# Side-chain swaps in a minibinder against a DUF4426 protein

The target was a DUF4426 domain-containing protein from Gammaproteobacteria.

Target sequence: MKTMISLLALFALSLSVHADVSSQASHRFGAYELHYSILPSTFIPADVAAAAGIKRSKYESLINVSVTRTGEYGGLPVTLRGTVANLMQQQKPLVFQTIEEQNAVYYLAPLRHTGEEQIHITLEATVEGGEPINLKFTTKLYPDN

Starting binder sequence: SMRPGETPEQFRRRLHRMLISILVAIIRTADITLLIEQGAPVAEIRKKIRELRDFLIAAAESNAKP

Computed backbone of the complex, before any changes:
Amino acid sequence: MKTMISLLALFALSLSVHADVSSQASHRFGAYELHYSILPSTFIPADVAAAAGIKRSKYESLINVSVTRTGEYGGLPVTLRGTVANLMQQQKPLVFQTIEEQNAVYYLAPLRHTGEEQIHITLEATVEGGEPINLKFTTKLYPDN
Amino acid sequence: SMRPGETPEQFRRRLHRMLISILVAIIRTADITLLIEQGAPVAEIRKKIRELRDFLIAAAESNAKP
């Protein structure tokens, strides 16, 4: 049985607010890929944010991290650590919460900022029985308009 | 709205599952938007759209049950 009416409305709503996706990439590490995306916390509707314990603010973005097998969808459970640093080398840990949906795992962490801000992110992810995956990248955060 | 025979706790749990499914759908949509901006091959974009469709169908079916 296929049910499309509510899903189409949700999809349309999502598209109308996507102008401000700040950053996203996928990086291959042999048998695995690490995916991240950064979006404003205000992209998330209030009821949805409350259900996930997400604070909505023009001063907060979210980083989503997932690790997949190369060429497959569906995030794997990993041990995930991360840090965020500003240009003054002030470092803070990323505090990830885990979201499981349909046997896929997503890791979300808040990124706090006060204005336009260049940040450096370091991620370390380990699939059980595998070698650590390490990624460093630089991106810019924008206050939500 | 609550269904016949559903307790308030069952309703809150079903609503929470639906809201988490919506969150994941938003994240997956953002990923597709960036693939388009990066000029990814059309075949890759189509694959991600089909995966989102399948996710939404499964989420709707899961949330249709008590």

Every structure and outcome below reflects a computed prediction of the interface, not a laboratory measurement.

## Design 1: I20M+A60V

With the starting binder as the baseline, I20M+A60V left predicted binding unchanged. In helix 1, Met20 kept isoleucine's contact with target Ala52 and also reached Ala51 and Glu101. In helix 2, Ala60 had grazed target Leu7, while Val60 found no consistent partner. The binder shifted and lost a backbone hydrogen bond to target Gln102, perhaps offsetting the added packing. Neither swap was kept.

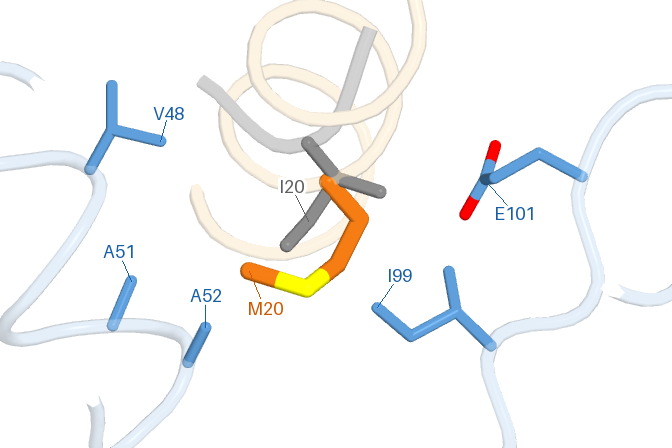
I20M near target Ala51, Ala52 and Glu101, with the old side chain gray, the new one orange and target residues blue. In every panel, a dashed line is a polar contact in that particular model; the discussion ignores those that don't recur across predictions.

## Design 2: I26W+K47H

Predicted binding was about the same with I26W+K47H, so the baseline stood. The large Trp26 ring in helix 1 traded target Pro45 for Leu39, Pro40 and Phe43, while His47 in helix 2 lost a faint contact with target Gly71. As the binder moved, its Leu15 gained packing but its Leu19, Ile20 and Ser21 lost contacts, suggesting an even exchange.

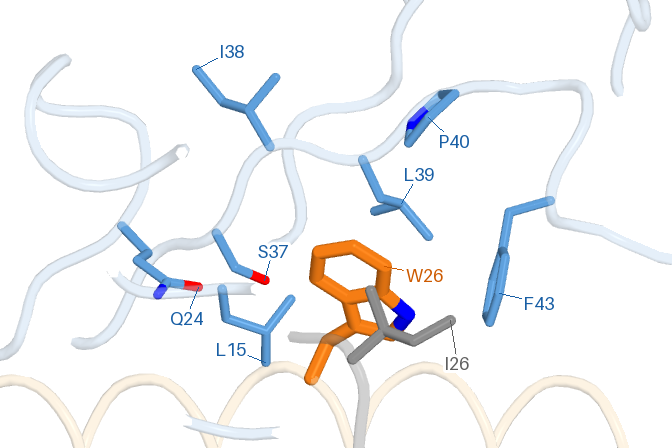
I26W with target Leu39, Pro40 and Phe43.

## Design 3: A60K

A60K made no appreciable difference to predicted binding and was dropped. Like valine, lysine lost alanine's marginal contact with target Leu7 and formed no lasting replacement. Although the binder shifted, position 60 appeared to contribute little.

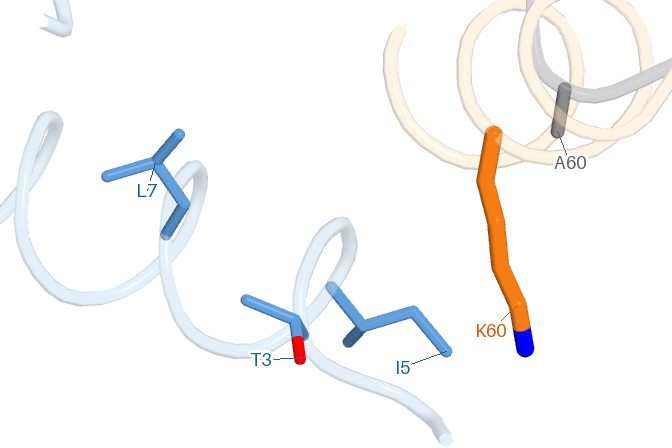
A60K with target Thr3, Ile5 and Leu7.

## Design 4: L19F

L19F was predicted to destabilize the complex severely and was rejected. Leu19 in helix 1 had rested against Val48 and Ala51 on a target helix. The variant could not be placed reliably, so its contacts offered no explanation, though a rigid aromatic ring may have been hard to fit between the helices.

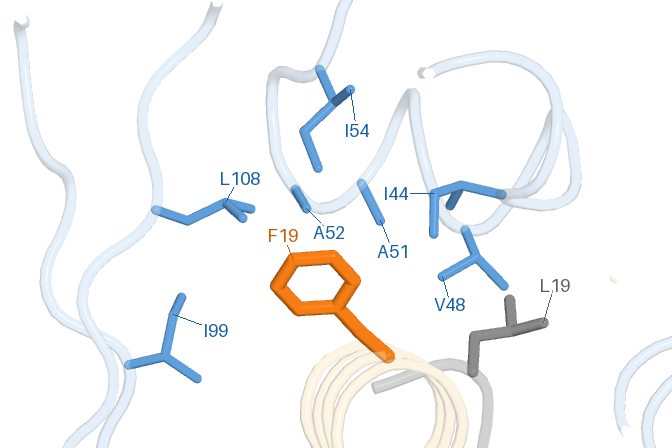
L19F with target Val48, Ala51 and Ala52.

## Design 5: I27V+L34D

I27V+L34D, both in helix 1, reduced predicted binding and was discarded. Ile27 had packed against target Asn64, and Leu34 against target Gln24, but the variant had no dependable binding geometry. Both swaps removed nonpolar surface, and aspartate added a charge that is costly to bury. Either could have been responsible.

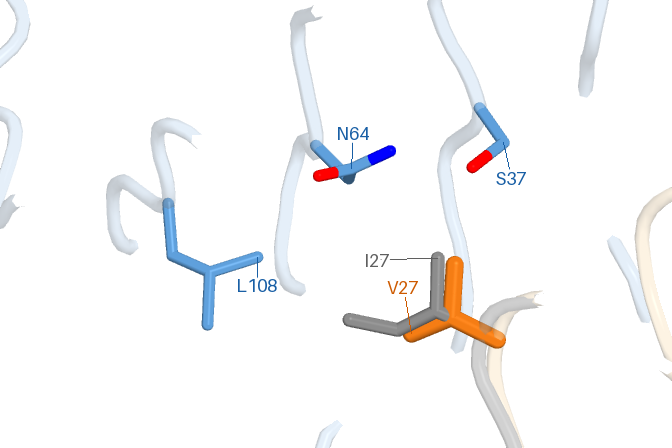
I27V, with the variant overlaid on the earlier pose, near target Ser37, Asn64 and Leu108.

## Design 6: L19K

L19K improved predicted binding and became the baseline. Lys19 kept leucine's contact with target Ala51 but released Val48. The binder resettled, bringing its Ile26 onto target Ile44 and its Ala30 onto target Leu39, while losing packing on target Gln24. Unlike phenylalanine, lysine is slender and flexible, which may have permitted this fit, and its charge may have suited the nearby target Asp47.

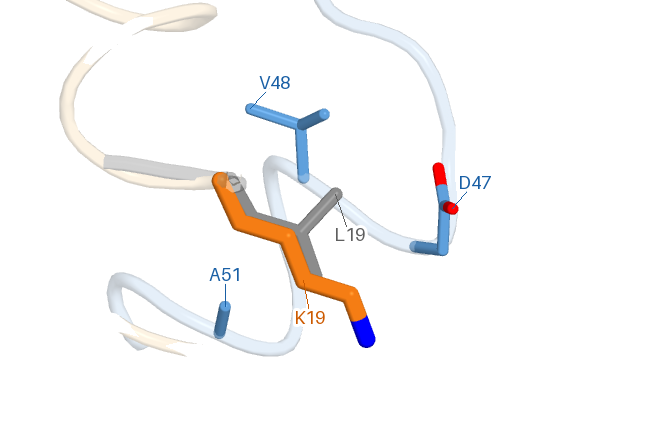
L19K with target Asp47, Val48 and Ala51.

## Design 7: I20L+Q38R

Predicted binding was weaker with I20L+Q38R, and neither swap was retained. Leu20 still touched target Ala52 and added Ile99. Farther along helix 1, Gln38 had packed against target Ser23 and hydrogen-bonded to its backbone, whereas the longer, charged Arg38 only brushed it. That lost bond was a plausible cause, but the swaps were not tested separately.

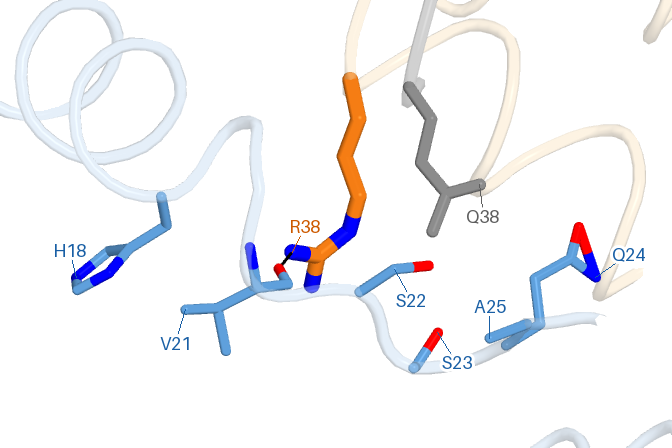
Q38R with target Ser22, Ser23 and Gln24.

## Design 8: R28L+D31Q

The helix 1 pair R28L+D31Q left predicted binding essentially unchanged. Arg28 had hydrogen-bonded to target Tyr73 and Tyr106, which leucine's nonpolar side chain could not do. Gln31 replaced aspartate's bond to target Ser37 with one to Asn64, plus packing and a backbone hydrogen bond with Gln24. Gains and losses may have cancelled, and the baseline stayed.

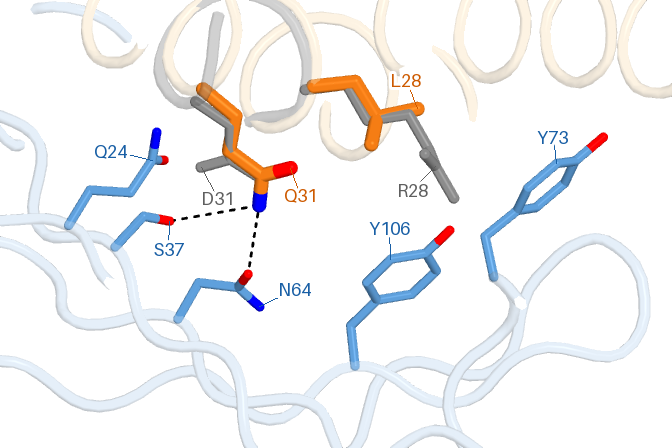
D31Q and R28L with target Gln24, Ser37, Asn64, Tyr73 and Tyr106.

## Design 9: S21K+I27L

S21K+I27L was predicted to stabilize the complex, and both helix 1 swaps entered the baseline. Ser21 had hydrogen-bonded to target Glu101, whereas Lys21 lay against that residue and formed a salt bridge with it. Leu27 preserved isoleucine's contacts with target Asn64 and Leu108 and added Leu39. Charge pairing, a better fit against the target's strands, or both could have accounted for the gain.

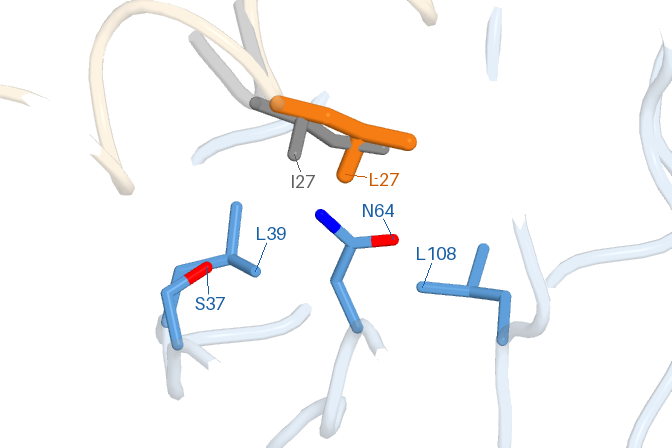
I27L with target Leu39, Asn64 and Leu108.

## Design 10: H16W

Predicted binding held steady with H16W, which was not adopted. Binder His16 already touched target Ala51, and tryptophan kept that contact while adding a hydrogen bond to the alanine's backbone. The larger ring reached no new partner, and the bond may merely have replaced one to water.

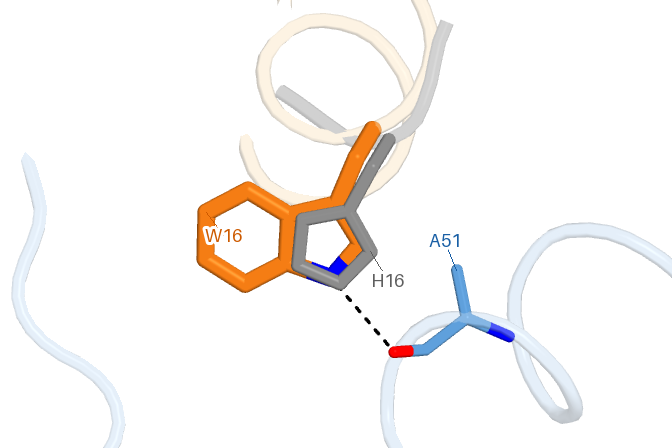
H16W beside target Ala51.

## Design 11: F55Q

With F55Q, predicted binding was far weaker, so phenylalanine stayed. From helix 2, Phe55 had packed against target Glu101 and Gln102 and made a backbone hydrogen bond with the latter. Gln55 scarcely reached Glu101. The binder also shifted, losing helix 1 contacts with target Leu39, Ile44 and Leu108, which suggested that the broad ring had helped to seat the whole binder.

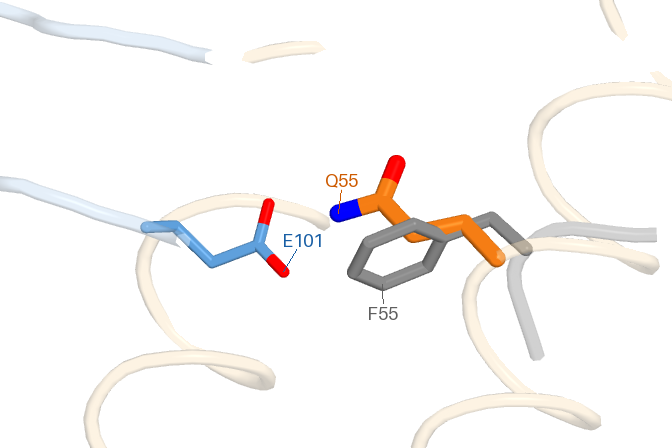
F55Q near target Glu101, with the old binder overlaid on the new pose.

## Design 12: A30V

A30V was neutral for predicted binding and was set aside. In helix 1, valine extended alanine's contact with target Leu39 to include Phe43. However, the binder moved, costing Lys21 its packing on target Glu101 and Lys47 a hydrogen bond to the backbone of target Gly71. These losses may have balanced the extra hydrophobic contact.

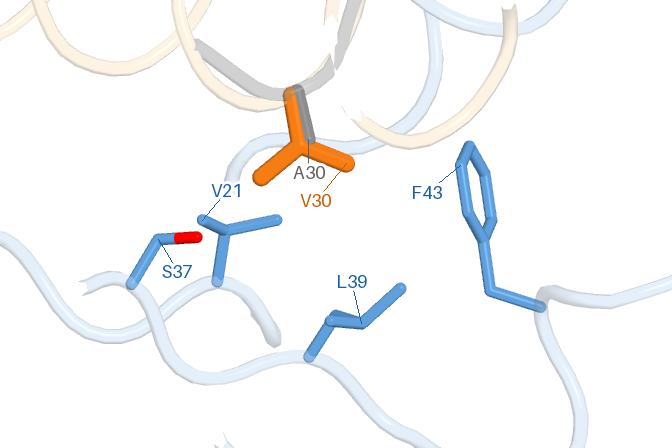
A30V near target Leu39 and Phe43, with the old binder overlaid on the new pose.

## Design 13: I22V+L27V

Predicted binding was unchanged by I22V+L27V, and so was the baseline. In helix 1, Val22 reached target Val48 as isoleucine had. The shorter Val27 kept target Asn64 but lost Leu39 and Leu108, although binder Leu23 picked up Leu108. This tolerance of valine hinted that L34D had been the costlier swap in design 5, though the surrounding sequences differed.

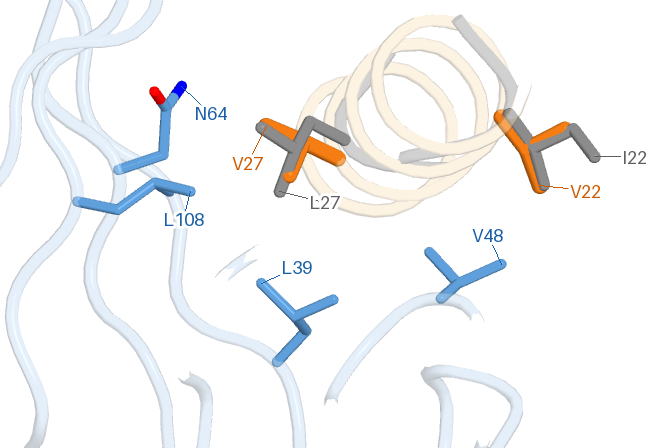
L27V and I22V with target Leu39, Val48, Asn64 and Leu108.

## Design 14: R28K+L34Y

R28K+L34Y gave stronger predicted binding and was carried forward. Lys28 gave up arginine's contacts with target Tyr73 but kept the hydrogen bond to Tyr106 and packed against it. Leu34 had touched target Ala25, Tyr36 and Ser37, while Tyr34 lay along the strand from Tyr36 to Ile38, a surface that may suit a flat ring. Binder Thr29 and Ala30 also gained target Phe43, although some other contacts lapsed. Neither swap could be credited alone.

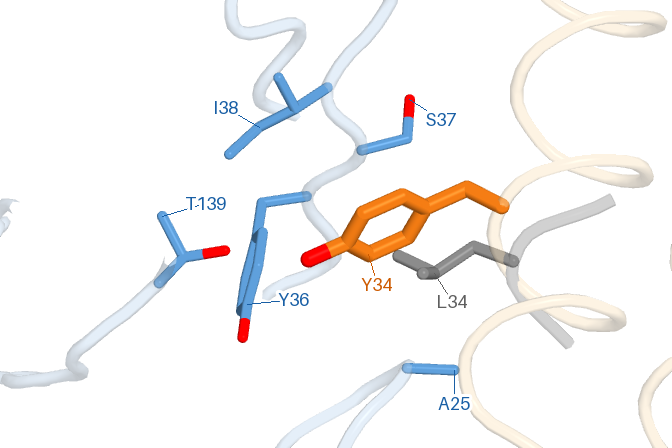
L34Y with target Tyr36, Ser37, Ile38 and Thr139.

## Design 15: L35W

Predicted binding improved with L35W, making it the new baseline. In helix 1, Leu35 had touched only target Ala25. Tryptophan spread across target Gln24, Ala25 and Tyr36 and hydrogen-bonded to the Tyr36 backbone, probably benefiting from a wide ring that carries an NH donor. Elsewhere, binder Tyr34 and Glu44 gained hydrogen bonds to target Thr139 and the Ala25 backbone, respectively, while binder Asp31 lost one to target Asn64.

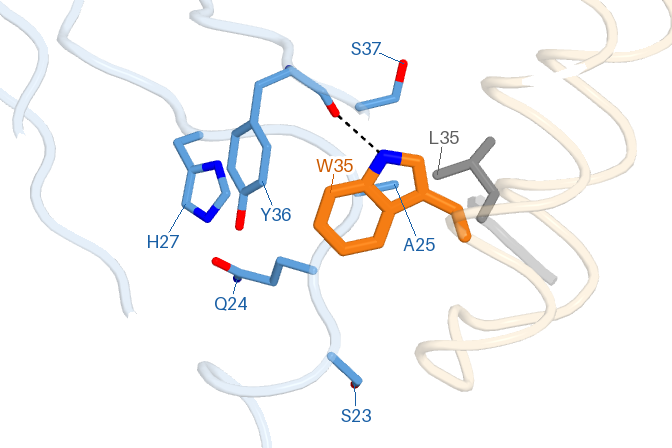
L35W with target Gln24, Ala25 and Tyr36.

## Design 16: K47V

K47V left predicted binding much as before and was not kept. Lys47 in helix 2 had only skimmed target Gly71 and Tyr73, and valine skimmed Tyr73 alone. Binder Lys19 lost its packing on target Asp47 without evident cost. As in design 2, position 47 seemed peripheral.

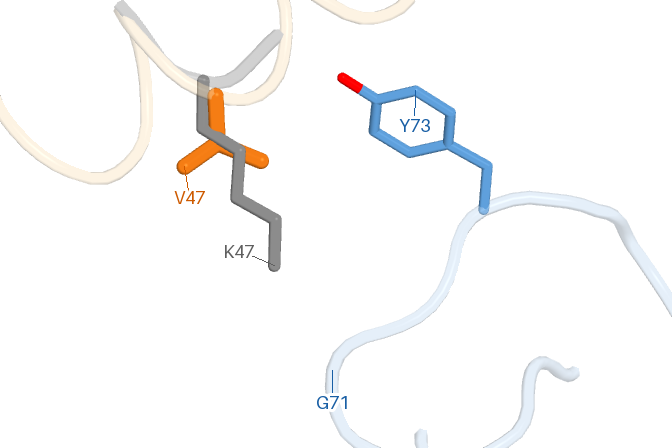
K47V with target Gly71 and Tyr73.

## L19K+S21K+I27L+R28K+L34Y+L35W

Design 15 was the best overall, with far stronger predicted binding than the starting binder and a confidently modelled interface.

Final binder sequence: SMRPGETPEQFRRRLHRMKIKILVAILKTADITYWIEQGAPVAEIRKKIRELRDFLIAAAESNAKP

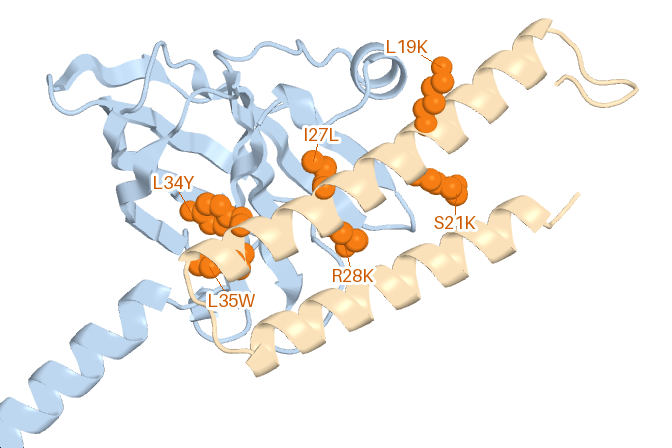
The whole final complex, with the target pale blue, the binder pale orange and side chains that differ from the start as orange spheres.

The predictions favored a nonpolar face on helix 1, where binder Ile22, Leu23, Ile26, Leu27 and Ala30 covered a target patch including Leu39, Phe43, Ile44, Val48 and Leu108. Charged residues bordered it: Lys19 by target Asp47 and Ala51, Lys21 paired with target Glu101, Lys28 bonded to target Tyr106, and Asp31 bonded to target Ser37. Aromatic rings were favored at binder positions 34 and 35, around target Tyr36, and at 55, against target Glu101 and Gln102. The evidence was clearest for Lys19, Trp35 and Phe55, each isolated by a single swap.

The predictions argued against phenylalanine at binder position 19 and glutamine at 55 and, less certainly, against aspartate at 34 and arginine at 38. Swaps tried at 16, 26, 30, 47 and 60 brought no predicted advantage, even when they added local contacts.